Researcher: The target is phosphopantetheine adenylyltransferase from Actinomycetes.

Target sequence: MSTVVCPGSFDPLTYGHVDIVRRAAQLFDNVIVCVAHNPNKQGLFTVAERLEILQEEFSDIPNVTSDSFAGLLVDYCTNVEACAVVKGIRSNQDYEYELPMAHVNKQLSGIDTIFLPTSPELSFISSSVVKEVVRFGGDASGLVPPIVLKKLLKRL

Starting minibinder: HRRRRRRSRRMRRYFRILKFYLKAYLRRHRDRENREKVREVLRLIDDADDRNIGEVMDAVREKLGLF

Predicted structure:
């Protein structure tokens, strides 16, 4: 039984994230979509709100569960007995930038990082782009799932 | 006390290993923007002590996009 962790802030969840999680769920027996908690930063959504969004968006996929963590990613992965971390990459620069952290995590705990290339049509999407589009009154409906869009409109 | 010191030692070990790979990154890659981000992370790590190491880890993760 293979369990992988898809970590991220998910603040908010985007279609780029959804694509990676759904593809991971096709490749591995269990996927944990895990919100990384940063107590020193006020996010757009609380951790509880992010978990609610994840639970609803992935409710149709029986092998996806949602969780949150603080501290080191590798300690979380060890506690849940995950065999790997799965991350999406949008560019060669993303891969090269992520590689040092993948090495650290492998050295500290033996956990491997698996990179999935983001689908080309989704590669321009990030949580930061979503926040900027919404800040200037733009339409985020093509960038985030409906549950996220609904919650974004309430906060504006 | 003992739990706090354990977490700090684990984070310092994480930072020592991360510094090694970040310095290797600077030797191999030419992208100016990423190199400056890596240098800033190295400075954050150098300023870490037992009192602020959790905050430094959070800042490093934010800067590097580790989630």
């Amino acid at each position: 039984m293979s369990t992988v962790v898809c970590p991220g802030s998910f603040d908010p969840l985007t279609y780029g994230h959804v694509d990676i999680v759904r593809r991971a769920a096709q490749l591995f027996d269990n996927v944990i979509v895990c919100v990384a908690h940063n107590p020193n930063k006020q996010g757009l959504f609380t951790v509880a709100e992010r978990l609610e969004i994840l639970q609803e968006e992935f409710s149709d996929i029986p092998n996806v569960t949602s969780d949150s963590f603080a501290g080191l990613l590798v300690d979380y992965c060890t506690n849940v007995e995950a065999c790997a971390v799965v991350k999406g990459i949008r560019s060669n620069q993303d891969y090269e930038y992520e590689l040092p952290m993948a090495h650290v995590n492998k050295q500290l705990s033996g956990i491997d990082t698996i990179f999935l290339p983001t689908s080309p049509e989704l590669s321009f999407i990030s949580s930061s782009v979503v926040k900027e589009v919404v800040r200037f009154g733009g339409d985020a409906s093509g960038l985030v799932p409906p549950i996220v869009l609904k919650k974004l409109l309430k906060r504006l | 006390h003992r739990r706090r010191r354990r977490r700090s030692r684990r984070m310092r070990r994480y930072f020592r290993i991360l510094k090694f790979y970040l310095k290797a990154y600077l030797r191999r890659h030419r992208d100016r923007e990423n190199r400056e981000k890596v240098r800033e992370v190295l400075r954050l790590i150098d300023d870490a002590d037992d009192r602020n190491i959790g905050e430094v880890m959070d800042a490093v993760r934010e800067k590097l996009g580790l989630f």

Modeller: All structures and binding outcomes here are computed, not measured.

Researcher: How should N34A/F67Y rank against the starting design?

Modeller: Far above it in predicted binding, so it becomes the baseline. The binder's A34 still meets target Y97. The pose shifts, and the binder's terminal ring leaves target P7, G8 and A36 for H17 and R90, while binder R10 gains contact with target L72, D75 and L108. Neither mutation can be credited alone.

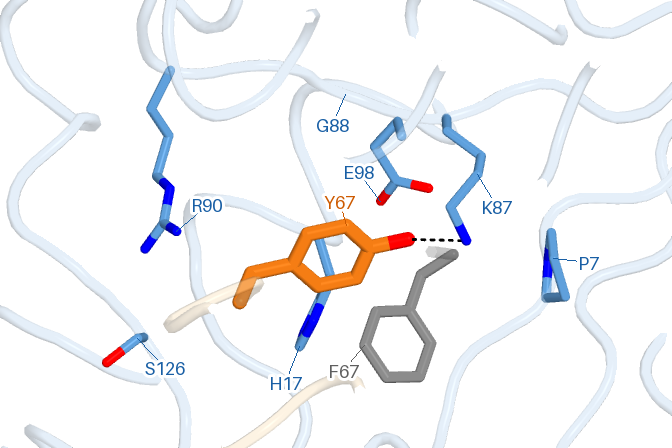
F67Y, with the old binder overlaid on the new pose, shows the old side chain in gray, the new in orange, and target residues including P7, H17 and R90 in blue. In every panel, a dashed line is a polar contact in that particular model; a bond that most other predictions lack is treated as absent in the text.

Researcher: Does M11I/R61F/Y67H strengthen or weaken the complex?

Modeller: It is predicted to weaken it greatly. Binder F61 lies against target L72 and M101 but gives up arginine's salt bridge to target E98. Binder I11 and H67 only graze target L72 and H17, respectively, so the cost may be shared.

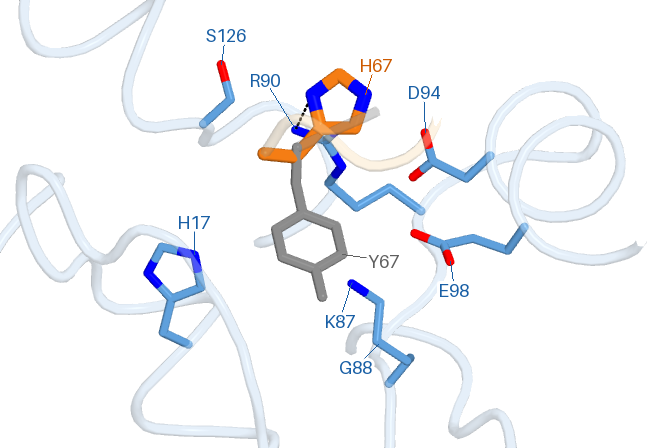
Y67H is shown with target H17, R90 and E98.

Researcher: Does K23H/G65S/Y67H make a better or worse binder?

Modeller: A worse one, by prediction. Binder position 23 has no steady contact either way. Binder S65 trades a backbone hydrogen bond to target R90 for bonds to K87 and E98, and binder H67 sits by target G8 and H17. Losing both links to R90 may matter.

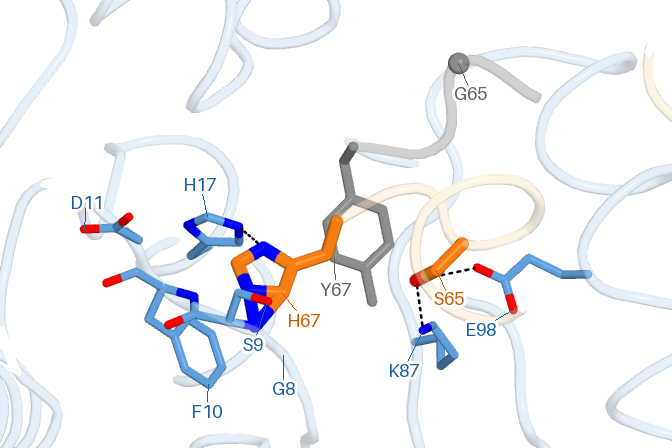
Y67H and G65S are shown with target G8, H17, K87 and E98.

Researcher: Would you expect R10M/Y14F to loosen the hold?

Modeller: Yes, sharply, and no reliable pose emerges. Binder R10 had a salt bridge to target D75 and a hydrogen bond to S109, while binder Y14 rested against target L72, V104 and L108. Methionine cannot pair with an acid, and phenylalanine lacks the hydroxyl, but their effects cannot be separated.

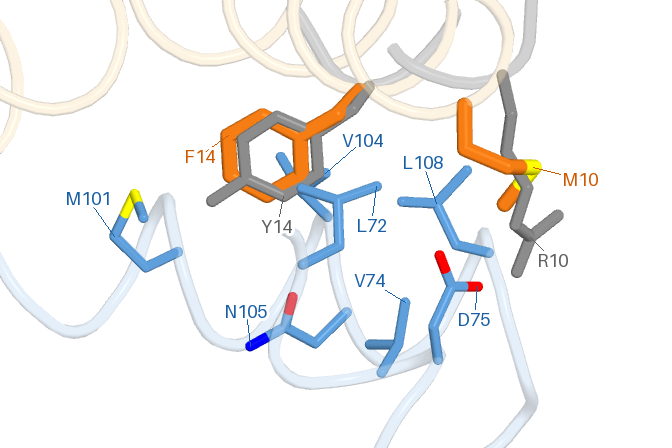
Y14F and R10M are shown with target L72, D75, V104 and L108.

Researcher: Does A59T/R61F weaken or strengthen the association?

Modeller: It weakens the modelled association considerably. Binder position 59 makes no lasting contact, and binder F61 exchanges the salt bridge with target E98 for nonpolar contact with M101. The pose shifts too, and binder R10 loses target L72, L108 and S109.

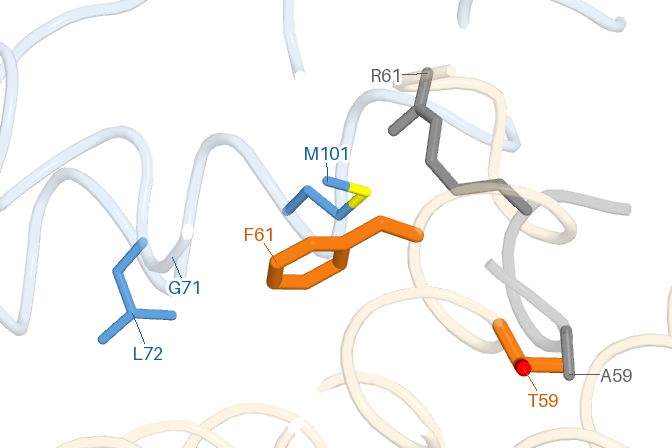
R61F and A59T, with the old binder overlaid on the new pose, are shown with target G71, L72 and M101.

Researcher: How does Y21N/Y25V look for binding?

Modeller: Poor, as predicted binding declines. Binder N21 keeps target P100 and H103 but loses the hydrogen bond to Q107. Binder V25 touches target Y97 instead of Q93 and E96. These shorter side chains probably cover the target helix less well.

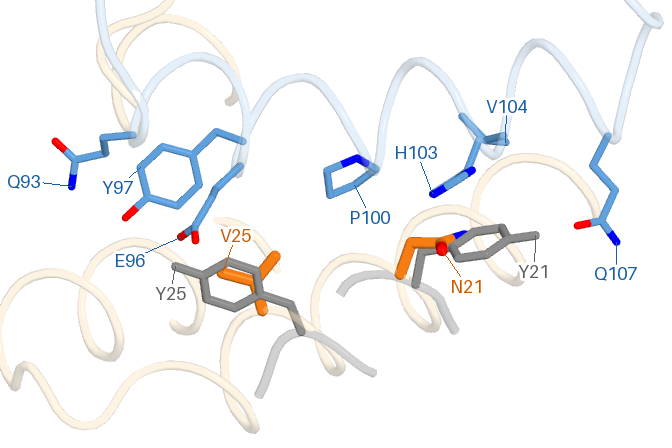
Y21N and Y25V are shown with target Q93, E96, Y97, P100, H103 and Q107.

Researcher: Where should R10P/R13M rank?

Modeller: Below the baseline in predicted binding. Binder M13 meets target L108 as arginine did, but binder P10 loses every steady contact, including the salt bridge to target D75. Proline may also strain the helix.

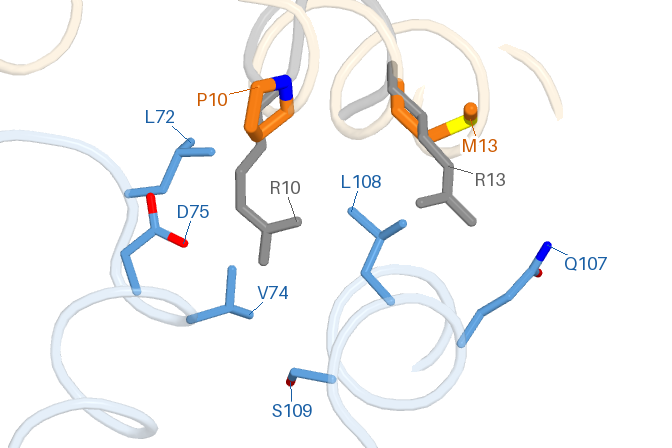
R10P and R13M are shown with target D75, L108 and S109.

Researcher: Does L66D/Y67H strengthen or weaken the complex?

Modeller: It strengthens the computed complex and becomes the baseline. Binder L66 lay against target D94, Y97 and E98, whereas D66 just brushes R90. Binder H67 moves from target H17 and R90 to D94 and E98, hydrogen bonding to the latter. Aspartate may free that acidic patch for histidine, which did not settle there in the earlier Y67H designs.

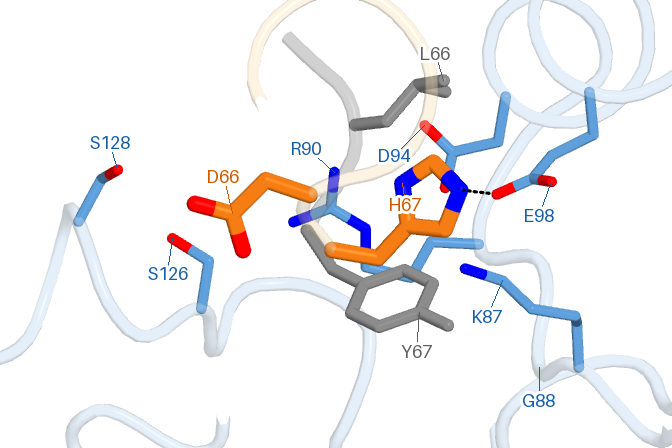
Y67H and L66D are shown with target R90, D94 and E98.

Researcher: Is L22I/D66I a better or worse binder?

Modeller: Much worse in the prediction, with no dependable pose. Binder L22 touched target P100, and isoleucine's branching near the backbone may fit less well. Binder D66 had little contact to lose, so the contacts don't explain a drop this large.

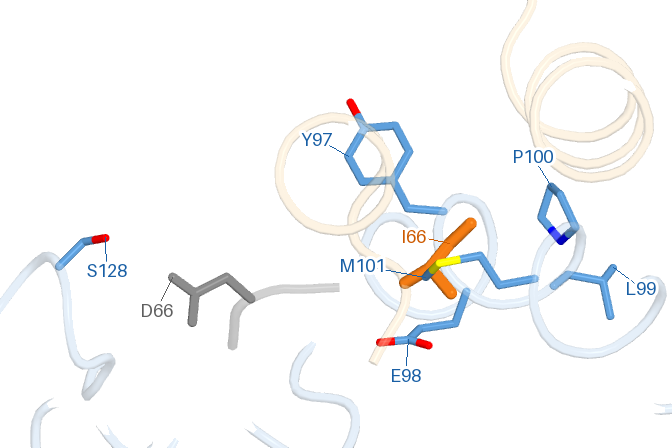
D66I, overlaid on the earlier pose, is shown with target Y97, E98 and P100.

Researcher: Would Y21F/A34P/R61Y loosen the hold?

Modeller: Yes, the modelled hold is far looser. Binder F21 keeps target P100, H103 and V104 but cannot hydrogen bond to Q107. Binder Y61 swaps a bond to target G71's backbone for one to L73's. Binder P34 adds contact with target Q93, though proline may disturb the second helix.

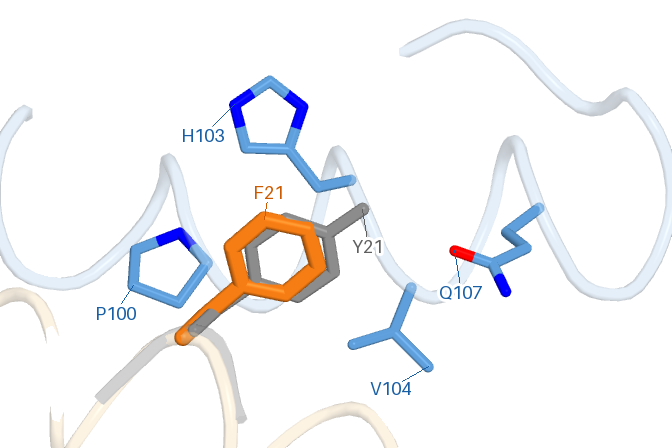
Y21F is shown with target P100, H103, V104 and Q107.

Researcher: Does S8V/Y25F/D58G weaken or strengthen the association?

Modeller: It is predicted to strengthen it, and this is now the baseline. Binder F25 keeps target E96 and adds Y97, a plausible partner for a nonpolar ring. Binder position 8 has no steady contact, and binder G58 gives up a salt bridge to target K41, against which binder E62 now rests. No mutation is isolated.

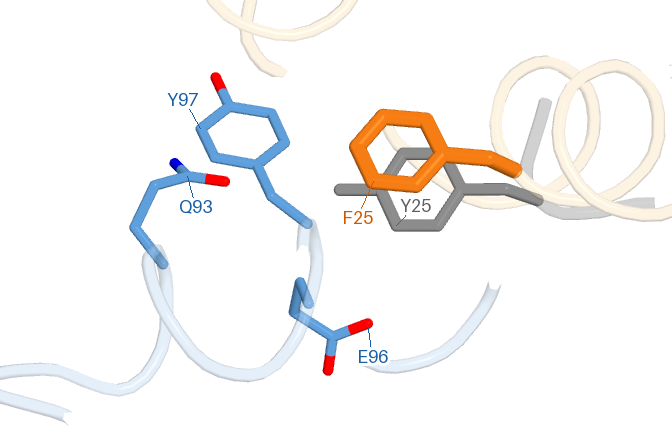
Y25F is shown with target Q93, E96 and Y97.

Researcher: How does G54V/A59T/R61F look?

Modeller: Unremarkable, with predicted binding about level, so the baseline stays. Binder V54 reaches target P39 and A70, and binder T59 hydrogen bonds to target N38. Binder F61 leaves target F69 and G71 for P7, G8 and A36. These new contacts may offset losing arginine, so a ring at 61 is not always costly.

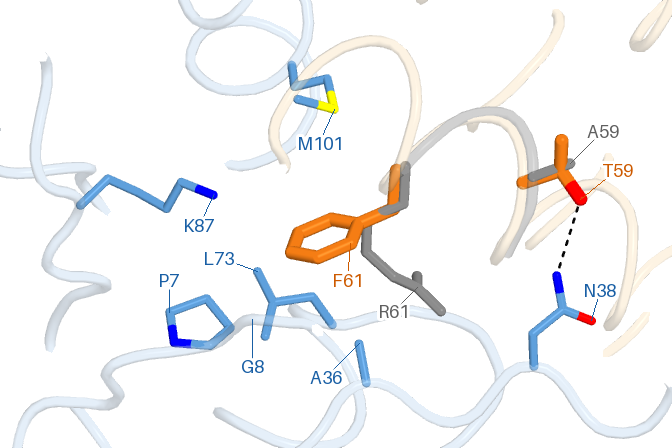
R61F and A59T are shown with target P7, G8, A36 and N38.

Researcher: How should R7Y/F25M/R28H rank?

Modeller: Below the baseline, by prediction. Binder Y7 only skims target G71, and binder H28 loses a faint contact with target E96. Binder M25 retains target E96 and Y97, though a flexible chain may fit them less snugly than a ring.

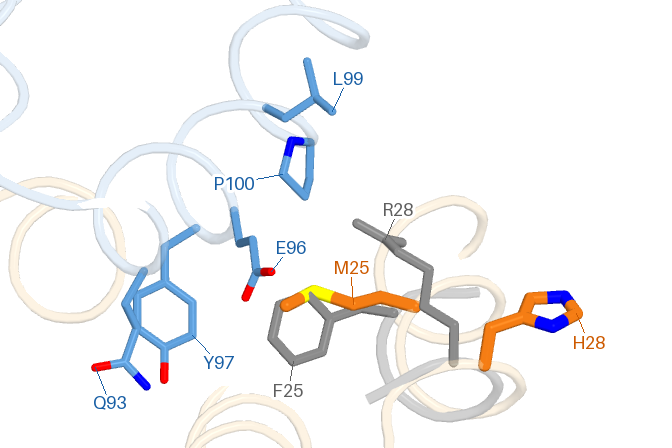
F25M and R28H are shown with target Q93, E96 and Y97.

Researcher: Does F25I/E62Y strengthen or weaken the complex?

Modeller: It weakens the computed complex greatly. Binder I25 loses target Y97 and scarcely reaches E96 or P100. Binder Y62 forfeits the salt bridge to target K41 and merely grazes S9. Either loss could contribute.

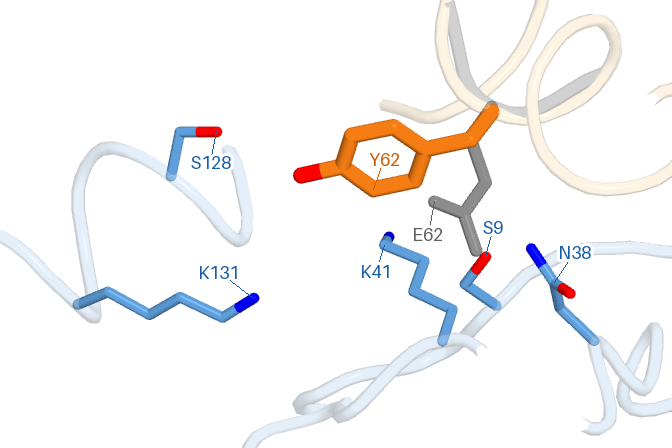
E62Y is shown with target S9, N38 and K41.

Researcher: Does K37R/G65S make a better or worse binder?

Modeller: Neither. It is predicted to be comparable and is not kept. Binder R37 adds a hydrogen bond to target Y97, and binder S65 bonds to target K87 and E98. However, binder H67 loses target D94 and E98, so the gains may merely replace existing contacts.

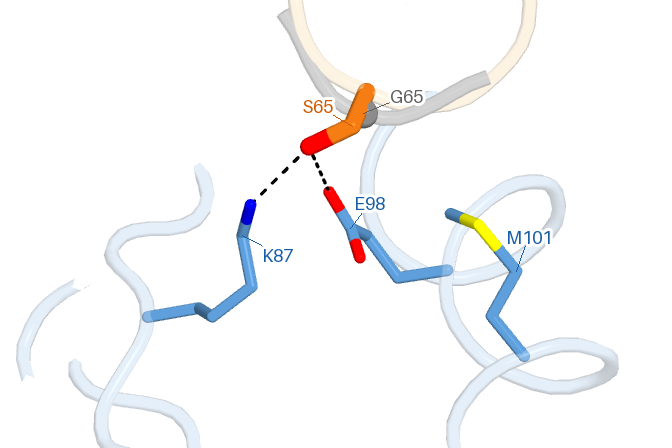
G65S is shown with target K87, E98 and M101.

Researcher: Would you expect E62R/L64V/D66E to loosen the hold?

Modeller: Yes, substantially. Binder R62 puts positive charge beside target K41, likely turning attraction into repulsion. The smaller binder V64 keeps target M101 but loses Y97. Binder E66 makes only glancing contacts, and binder H67 loses its bond to target E98.

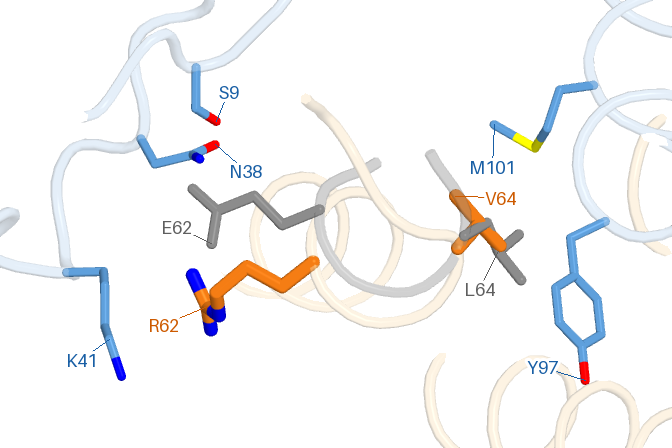
E62R and L64V are shown with target K41, Y97 and M101.

Researcher: Does I17L/H29N weaken or strengthen the association?

Modeller: Neither, in the prediction, so the baseline stands. Binder L17 covers target V104, Q107 and L108 as isoleucine did. Binder N29 loses histidine's hydrogen bond to target E96, suggesting that bond is dispensable.

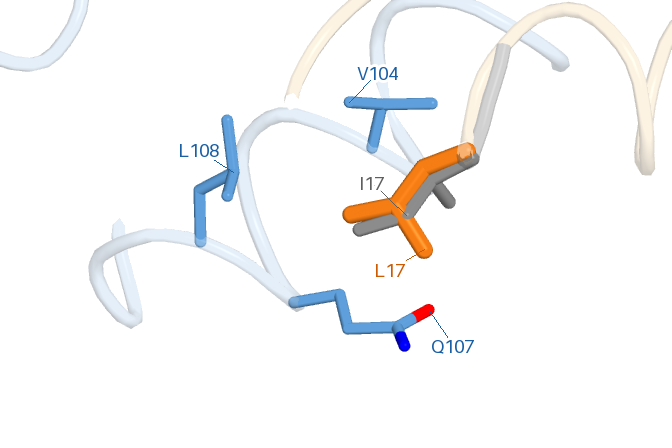
I17L is shown with target V104, Q107 and L108.

Researcher: Which design is best overall?

Modeller: The one carrying S8V/Y25F/N34A/D58G/L66D/F67H. It ranks far above the start in predicted binding, with a confidently modelled interface.

Final sequence: HRRRRRRVRRMRRYFRILKFYLKAFLRRHRDREAREKVREVLRLIDDADDRNIGEVMGAVREKLGDH

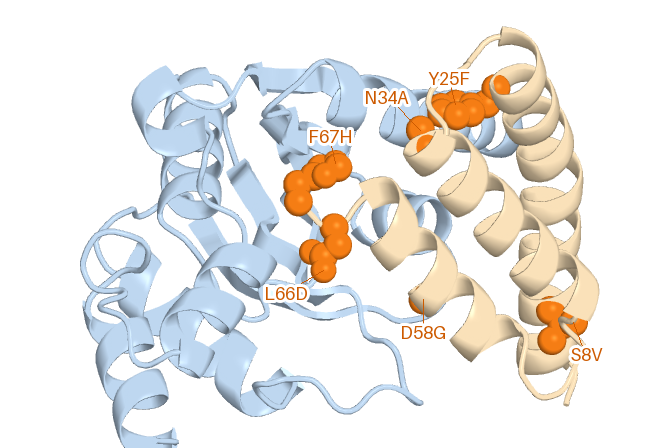
The final complex has the target in pale blue, the binder in pale orange, and side chains that differ from the start as orange spheres.

Researcher: What does this target want from a binder?

Modeller: The predictions favor a helix presenting nonpolar and aromatic side chains to target L72, Y97, P100, M101, V104 and L108. In the binder, that means Y14, isoleucine or leucine at 17, L18, Y21, L22 and phenylalanine at 25, supported by L64 from the third helix.

Around that core, they favor complementary polar groups: binder R10 for target D75, binder E62 for target K41, and binder H67, alongside D66, for target D94 and E98. Arginine is the safer choice at binder 61, although phenylalanine is tolerated in one setting.

They disfavor positive charge facing target K41 and, in the binder, losing R10, placing proline in the helices, shrinking positions 21 or 64, and removing the ring at 25. Because the mutations came in groups, each preference remains an inference.